User: The target is a bacterial DUF5615 domain-containing protein.

Target: MRLLLDENLPHEFRNDIVGHQCETVAYNGWSGKRNGDLLRTAAAAGFDALVTNDSNIPHQQNIAALPLSIVNLLAPTNNLEDLRPLVPALLESLQALEANQVTYVR

Starting nanobody, numbered sequentially: QGQLVESGGGLVQPGGSLRLSCADAGDILGNYANAWYRQAPGKERELVARILTSGSTKYADFVKGRFTISRDNAKSTLYLQMNSLKPEDTAMYYCARLDNRGIPEIYWGQGTRVTVSA

Computed backbone of the complex, before any changes:
Amino acid sequence: MRLLLDENLPHEFRNDIVGHQCETVAYNGWSGKRNGDLLRTAAAAGFDALVTNDSNIPHQQNIAALPLSIVNLLAPTNNLEDLRPLVPALLESLQALEANQVTYVR
Amino acid sequence: QGQLVESGGGLVQPGGSLRLSCADAGDILGNYANAWYRQAPGKERELVARILTSGSTKYADFVKGRFTISRDNAKSTLYLQMNSLKPEDTAMYYCARLDNRGIPEIYWGQGTRVTVSA
């Protein structure tokens, strides 16, 4: 899948998501875009999902209108030491991820 | 909630074919992504194939075009057509209903055994 990592996540985290095309917001030149604009831009660019630690995104956006999935990591912080334990559950959820969904990983 | 019941396993020679079936008594199979997993003795359970609610399919690399996942929503039944079977395909095969909305949940069937041996 093509995954977009939210700008709040450490860049190095993309290396833990084996078997997927993982790109950061900064790499695409989209730093500073607000949530609604980011989601529309990512969907138009052909990303399958946004991976984020910001639990406000699913409540603030009309996900049903976008051919994009949101994966919300329920980690205590966005430090690698708190994100890495979630990788097995993240990879499992990506096997059956569908558009227009919010998935929480914990 | 419905129970998933697999059938169609058995003993087959290398190069042979089997068709696995998975019936959902709850008649809700088409509302979810569905998958076939397998587990060989001493190995971890691994994805074989999955089908999304959209009908989009994905296969593990080891399938190499030999297996086909399909679903009949009217019968609430998931299938796996297995061709060109090899001894390394010997495993317990599990049907799964995958719910990725919110906190992910996987609902497993009981499994059906496939043995590929001369």

Expert: Every structure and outcome here comes from prediction rather than measurement.

User: How does the binder replacement A33->Y, in CDR1, change predicted affinity?

Expert: It probably lowers it. Alanine only grazes target A96 and E98, and the tyrosine variant has no reliable pose. The ring may be too bulky here.

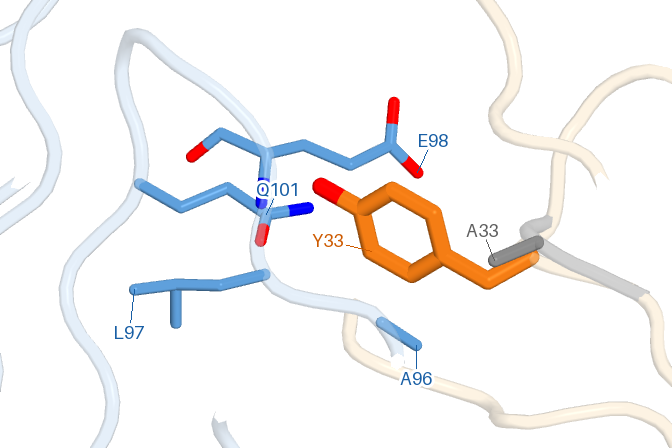
A33->Y overlaid on the earlier pose, with the old side chain gray, the new one orange, and target A96, L97, E98 and Q101 blue. Dashes in these pictures mark polar contacts in a single prediction; a bond that most other predictions lack is treated as absent in the text.

User: With N100->R in CDR3, would the binder be expected to hold on more firmly?

Expert: No, less firmly, by prediction. Asparagine rests against target A96 and hydrogen-bonds to the backbone of S93 and A96, while its own backbone bonds to target T103. The arginine variant cannot be placed confidently, perhaps because a charged tip suits this spot poorly.

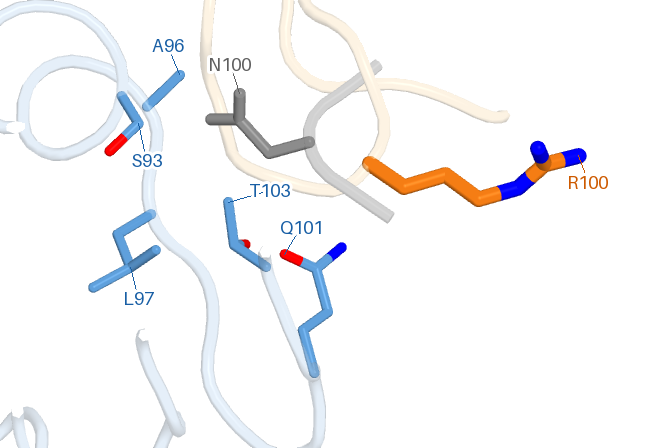
N100->R overlaid on the earlier pose, near target S93, A96 and T103.

User: Would you predict a stronger or weaker binder from G102->H in CDR3?

Expert: Weaker, in the prediction. Glycine forms backbone-to-backbone hydrogen bonds with target strand residues V102 and Y104. Histidine yields no dependable pose, leaving the cause unclear.

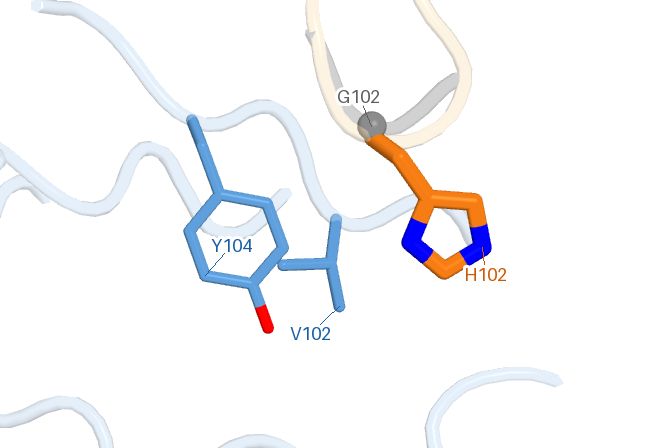
G102->H beside target V102 and Y104.

User: What does N100->S do to predicted affinity?

Expert: It probably lowers it. No trustworthy pose emerges, but serine may be too short to reach the target helix at S93 and A96 as asparagine does.

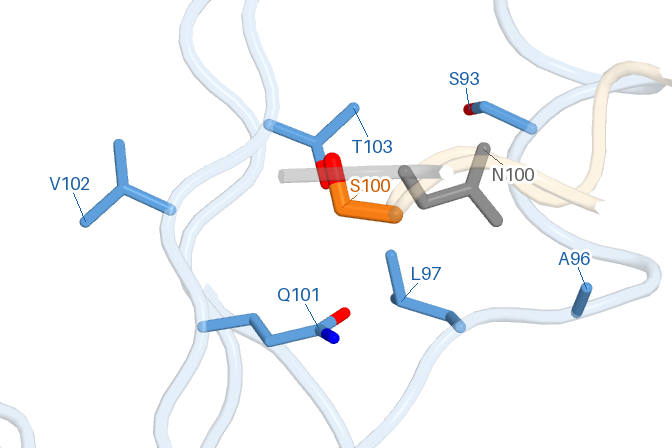
N100->S overlaid on the earlier pose, near target S93, A96 and T103.

User: Would I103->R in CDR3 give a firmer modelled hold?

Expert: No, a looser one is predicted. Isoleucine lies against target Y104 and R106, whereas the variant's placement is uncertain. A positive charge beside target R106 may be repelled.

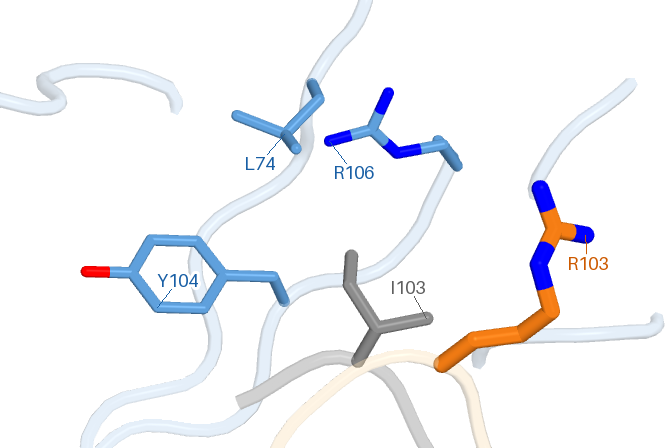
I103->R beside target L74, Y104 and R106.

User: If A33->N is made, do you expect a stronger or weaker binder?

Expert: Weaker is the prediction, with no convincing pose. Both tyrosine and asparagine fare worse than alanine, suggesting little room beside target A96 and E98.

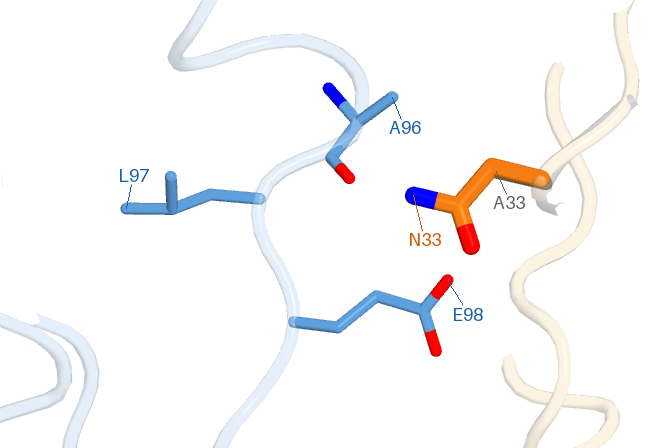
A33->N overlaid on the earlier pose, near target A96, L97 and E98.

User: How does T53->L in CDR2 change computed affinity?

Expert: It probably lowers it. Threonine touches target loop residue E98 and hydrogen-bonds to it through both backbone and side chain. The variant has no reliable pose, plausibly because leucine offers the carboxylate no polar partner.

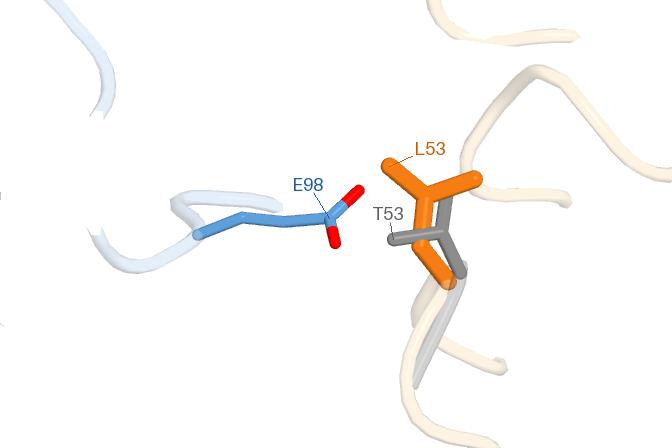
T53->L overlaid on the earlier pose, near target E98.

User: With R50->Y in CDR2, is a firmer hold expected?

Expert: No, the predicted hold is weaker, so the starting sequence remains the working design. Arginine hydrogen-bonds to the backbone of target Q95. The variant cannot be positioned with confidence, and a rigid tyrosine may be unable to reproduce that bond.

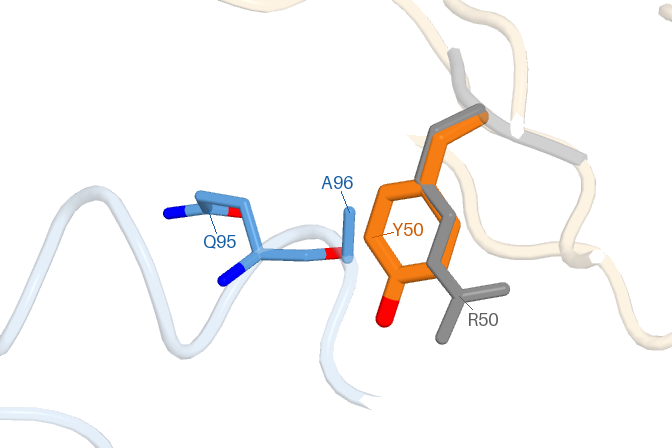
R50->Y overlaid on the earlier pose, near target Q95 and A96.

User: Would you expect N100->M to make a stronger or weaker binder?

Expert: Stronger, by prediction, and it enters the working design. Methionine gives up the hydrogen bonds to the target helix but packs against S93 and A96, keeping the backbone bond to target T103. Given the arginine and serine results, this site seems to prefer a long, nonpolar side chain.

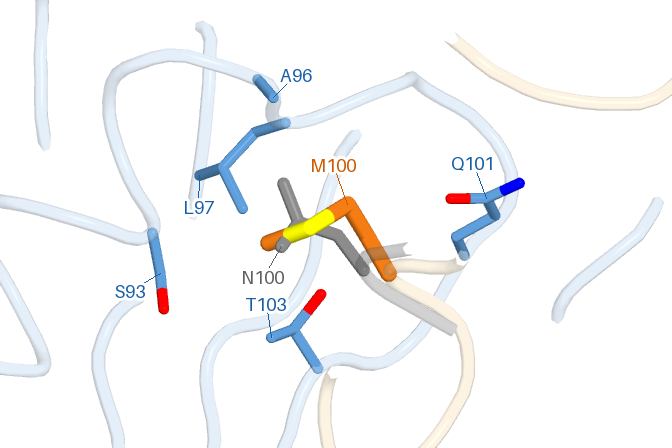
N100->M beside target S93, A96, L97 and T103.

User: How does G102->W affect predicted affinity?

Expert: It probably leaves it unchanged, so glycine stays. Tryptophan keeps the backbone bonds with target V102 and Y104 and adds packing against both, plus target P58 and I63. A large ring can apparently fit in this design, but extra contacts need not bring a gain.

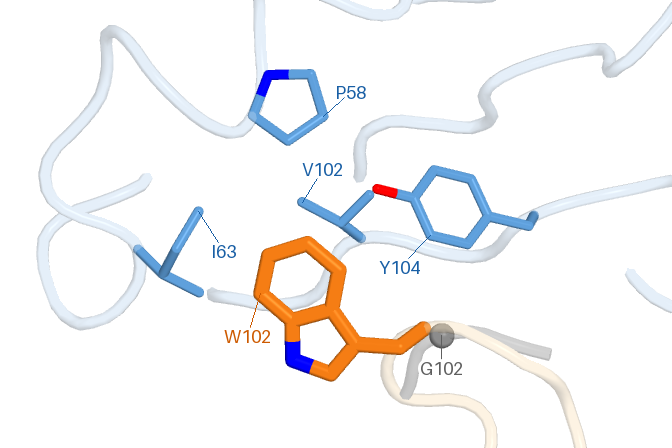
G102->W beside target P58, I63, V102 and Y104.

User: Would L52->V in CDR2 tighten the modelled hold?

Expert: No, the predicted hold is far weaker. Leucine sits against target A96 and E98. Valine gives no dependable pose and may be too short to span them.

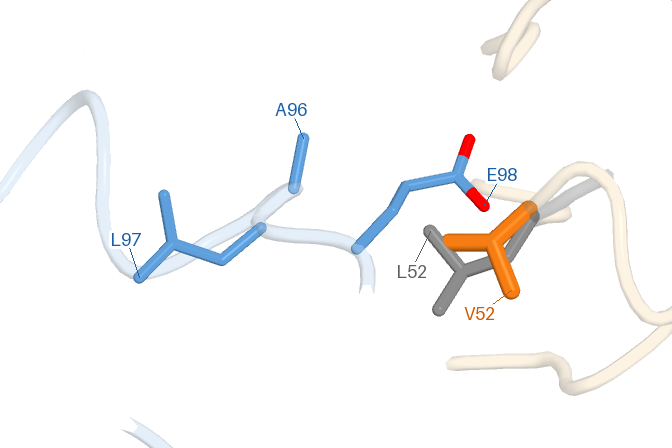
L52->V overlaid on the earlier pose, near target A96, L97 and E98.

User: And is L52->Y predicted to be stronger or weaker?

Expert: Far weaker, as computed, so leucine stays. Again the placement is uncertain. Losses with both a smaller and a larger residue suggest that leucine's shape closely matches the target surface at A96 and E98.

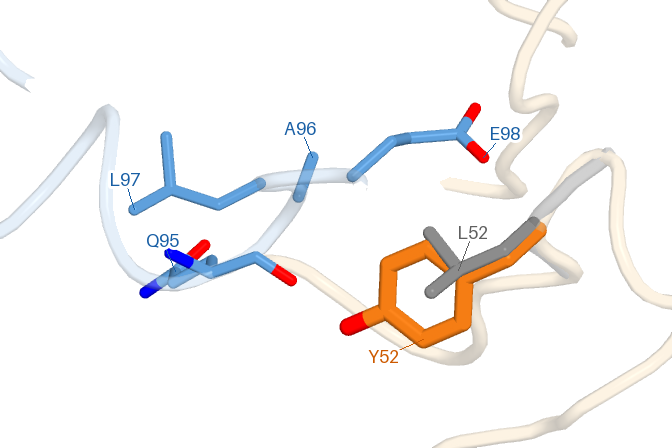
L52->Y overlaid on the earlier pose, near target Q95, A96 and E98.

User: How does P104->F in CDR3 change predicted affinity?

Expert: It probably raises it, and this step is carried forward. Proline touches target T103. Phenylalanine instead lies against target helix residues E92 and S93 and makes a backbone-to-backbone hydrogen bond with target Y104. Proline lacks a backbone NH, so both the ring and the freed backbone may help.

Elsewhere, binder Y37, L98 and M100 gain packing against target E92, A96 and L97, respectively. Binder R101 loses contact with target Q101, and binder G102 loses its backbone bond with target V102.

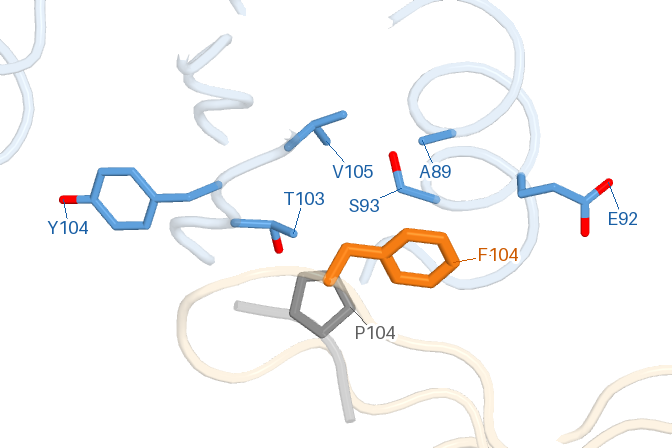
P104->F beside target E92, S93, T103 and Y104.

User: With L98->H in CDR3, would you expect a firmer hold?

Expert: No, the predicted hold is about the same, and the working design is unchanged. Both side chains contact target A96, so histidine appears to be an adequate stand-in.

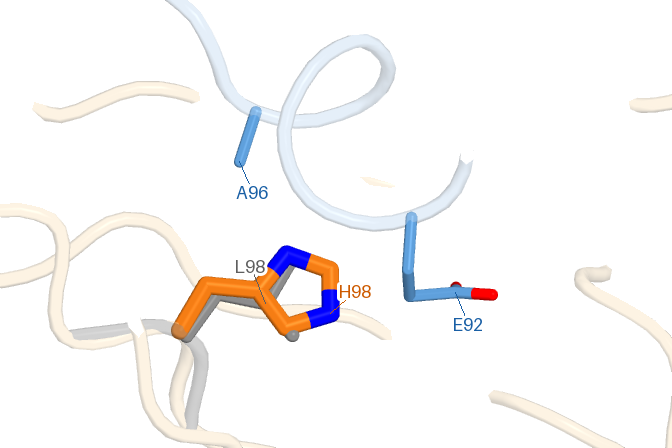
L98->H beside target E92 and A96.

User: Does T53->R give a stronger or weaker binder in the predictions?

Expert: Neither; it is predicted to be comparable, and threonine stays. Arginine keeps the backbone bond to target E98 and trades threonine's side-chain bond and packing for a salt bridge. Alongside the leucine result, this suggests that E98 wants a polar partner, charged or not.

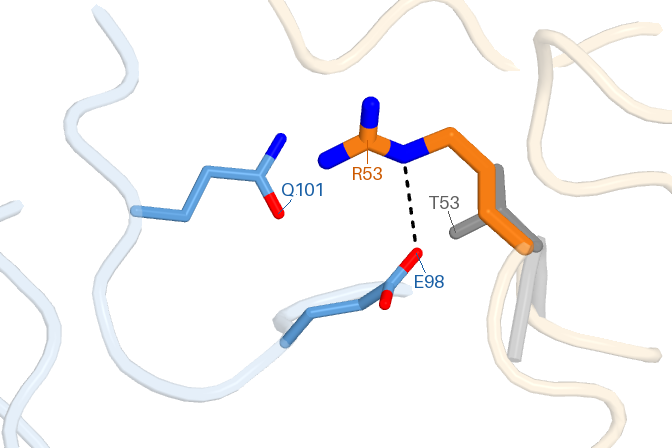
T53->R beside target E98 and Q101.

User: What does F104->Y do to computed affinity?

Expert: It probably lowers it, so phenylalanine stays. Tyrosine keeps the packing against target E92 and S93 and the backbone bond with the target's Y104, but binder L98 loses contact with target A96. The hydroxyl may be awkward to accommodate, though such similar contacts hardly explain the drop.

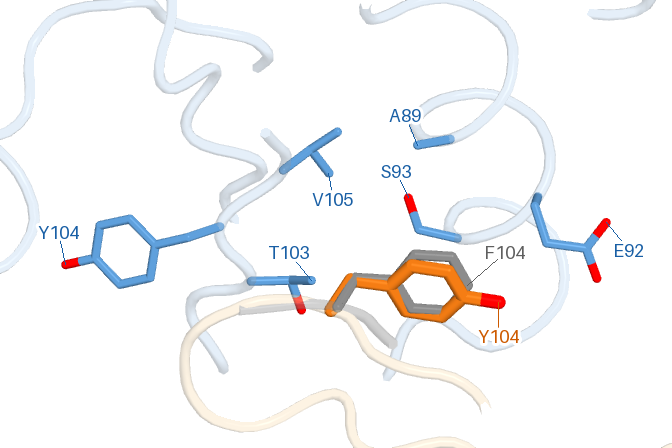
Binder F104->Y beside target A89, E92, S93 and Y104.

User: Would L98->Y make the modelled hold firmer?

Expert: Yes, firmer by prediction, and the replacement joins the working design. Tyrosine rests against target A96 as leucine does, while binder G102 gains a backbone hydrogen bond to target T103. The larger ring may fill the space better than leucine or histidine, but the contacts do not settle this.

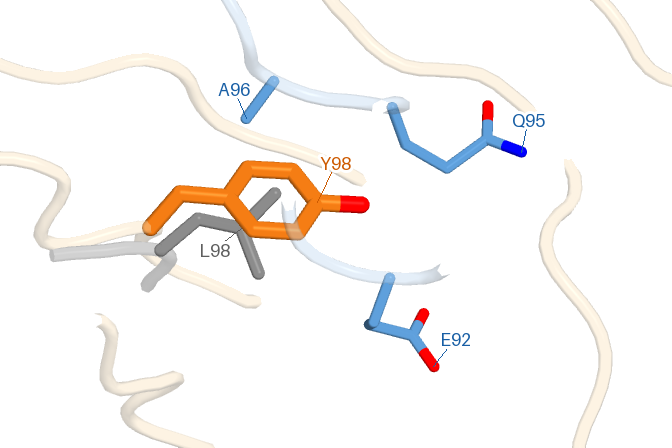
L98->Y beside target E92, Q95 and A96.

User: Which design comes out best overall?

Expert: The one carrying L98->Y + N100->M + P104->F. It is predicted to be far better than the start, with moderate confidence in its interface.

Its sequence: QGQLVESGGGLVQPGGSLRLSCADAGDILGNYANAWYRQAPGKERELVARILTSGSTKYADFVKGRFTISRDNAKSTLYLQMNSLKPEDTAMYYCARYDMRGIFEIYWGQGTRVTVSA

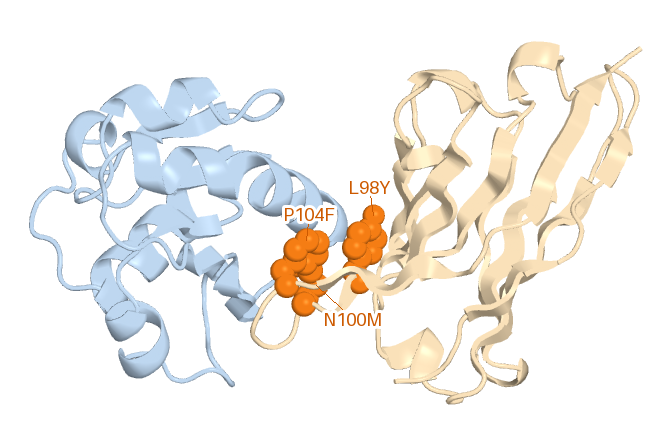
The final complex, with the target pale blue, the binder pale orange, and side chains that differ from the start as orange spheres.

User: What does this target want from a binder?

Expert: The predictions favor nonpolar and aromatic packing from CDR3 along the target's E92 to L97 stretch. Binder Y98 covers target A96, binder M100 reaches target S93, A96, L97 and T103, and binder F104 lies against target E92 and S93. The backbone at binder positions 100, 102 and 104 also hydrogen-bonds to the target strand at T103 and Y104.

Around that core, they favor keeping the binder's small alanine at 33, arginine at 50 for the backbone of target Q95, and especially leucine at 52. Binder position 53 suits a polar partner for target E98, either threonine or arginine, and 103 suits nonpolar isoleucine.

The binder changes to avoid, going by these predictions, are larger residues at 33, tyrosine at 50 or 104, valine or tyrosine at 52, leucine at 53, arginine or serine at 100, histidine at 102, and arginine at 103.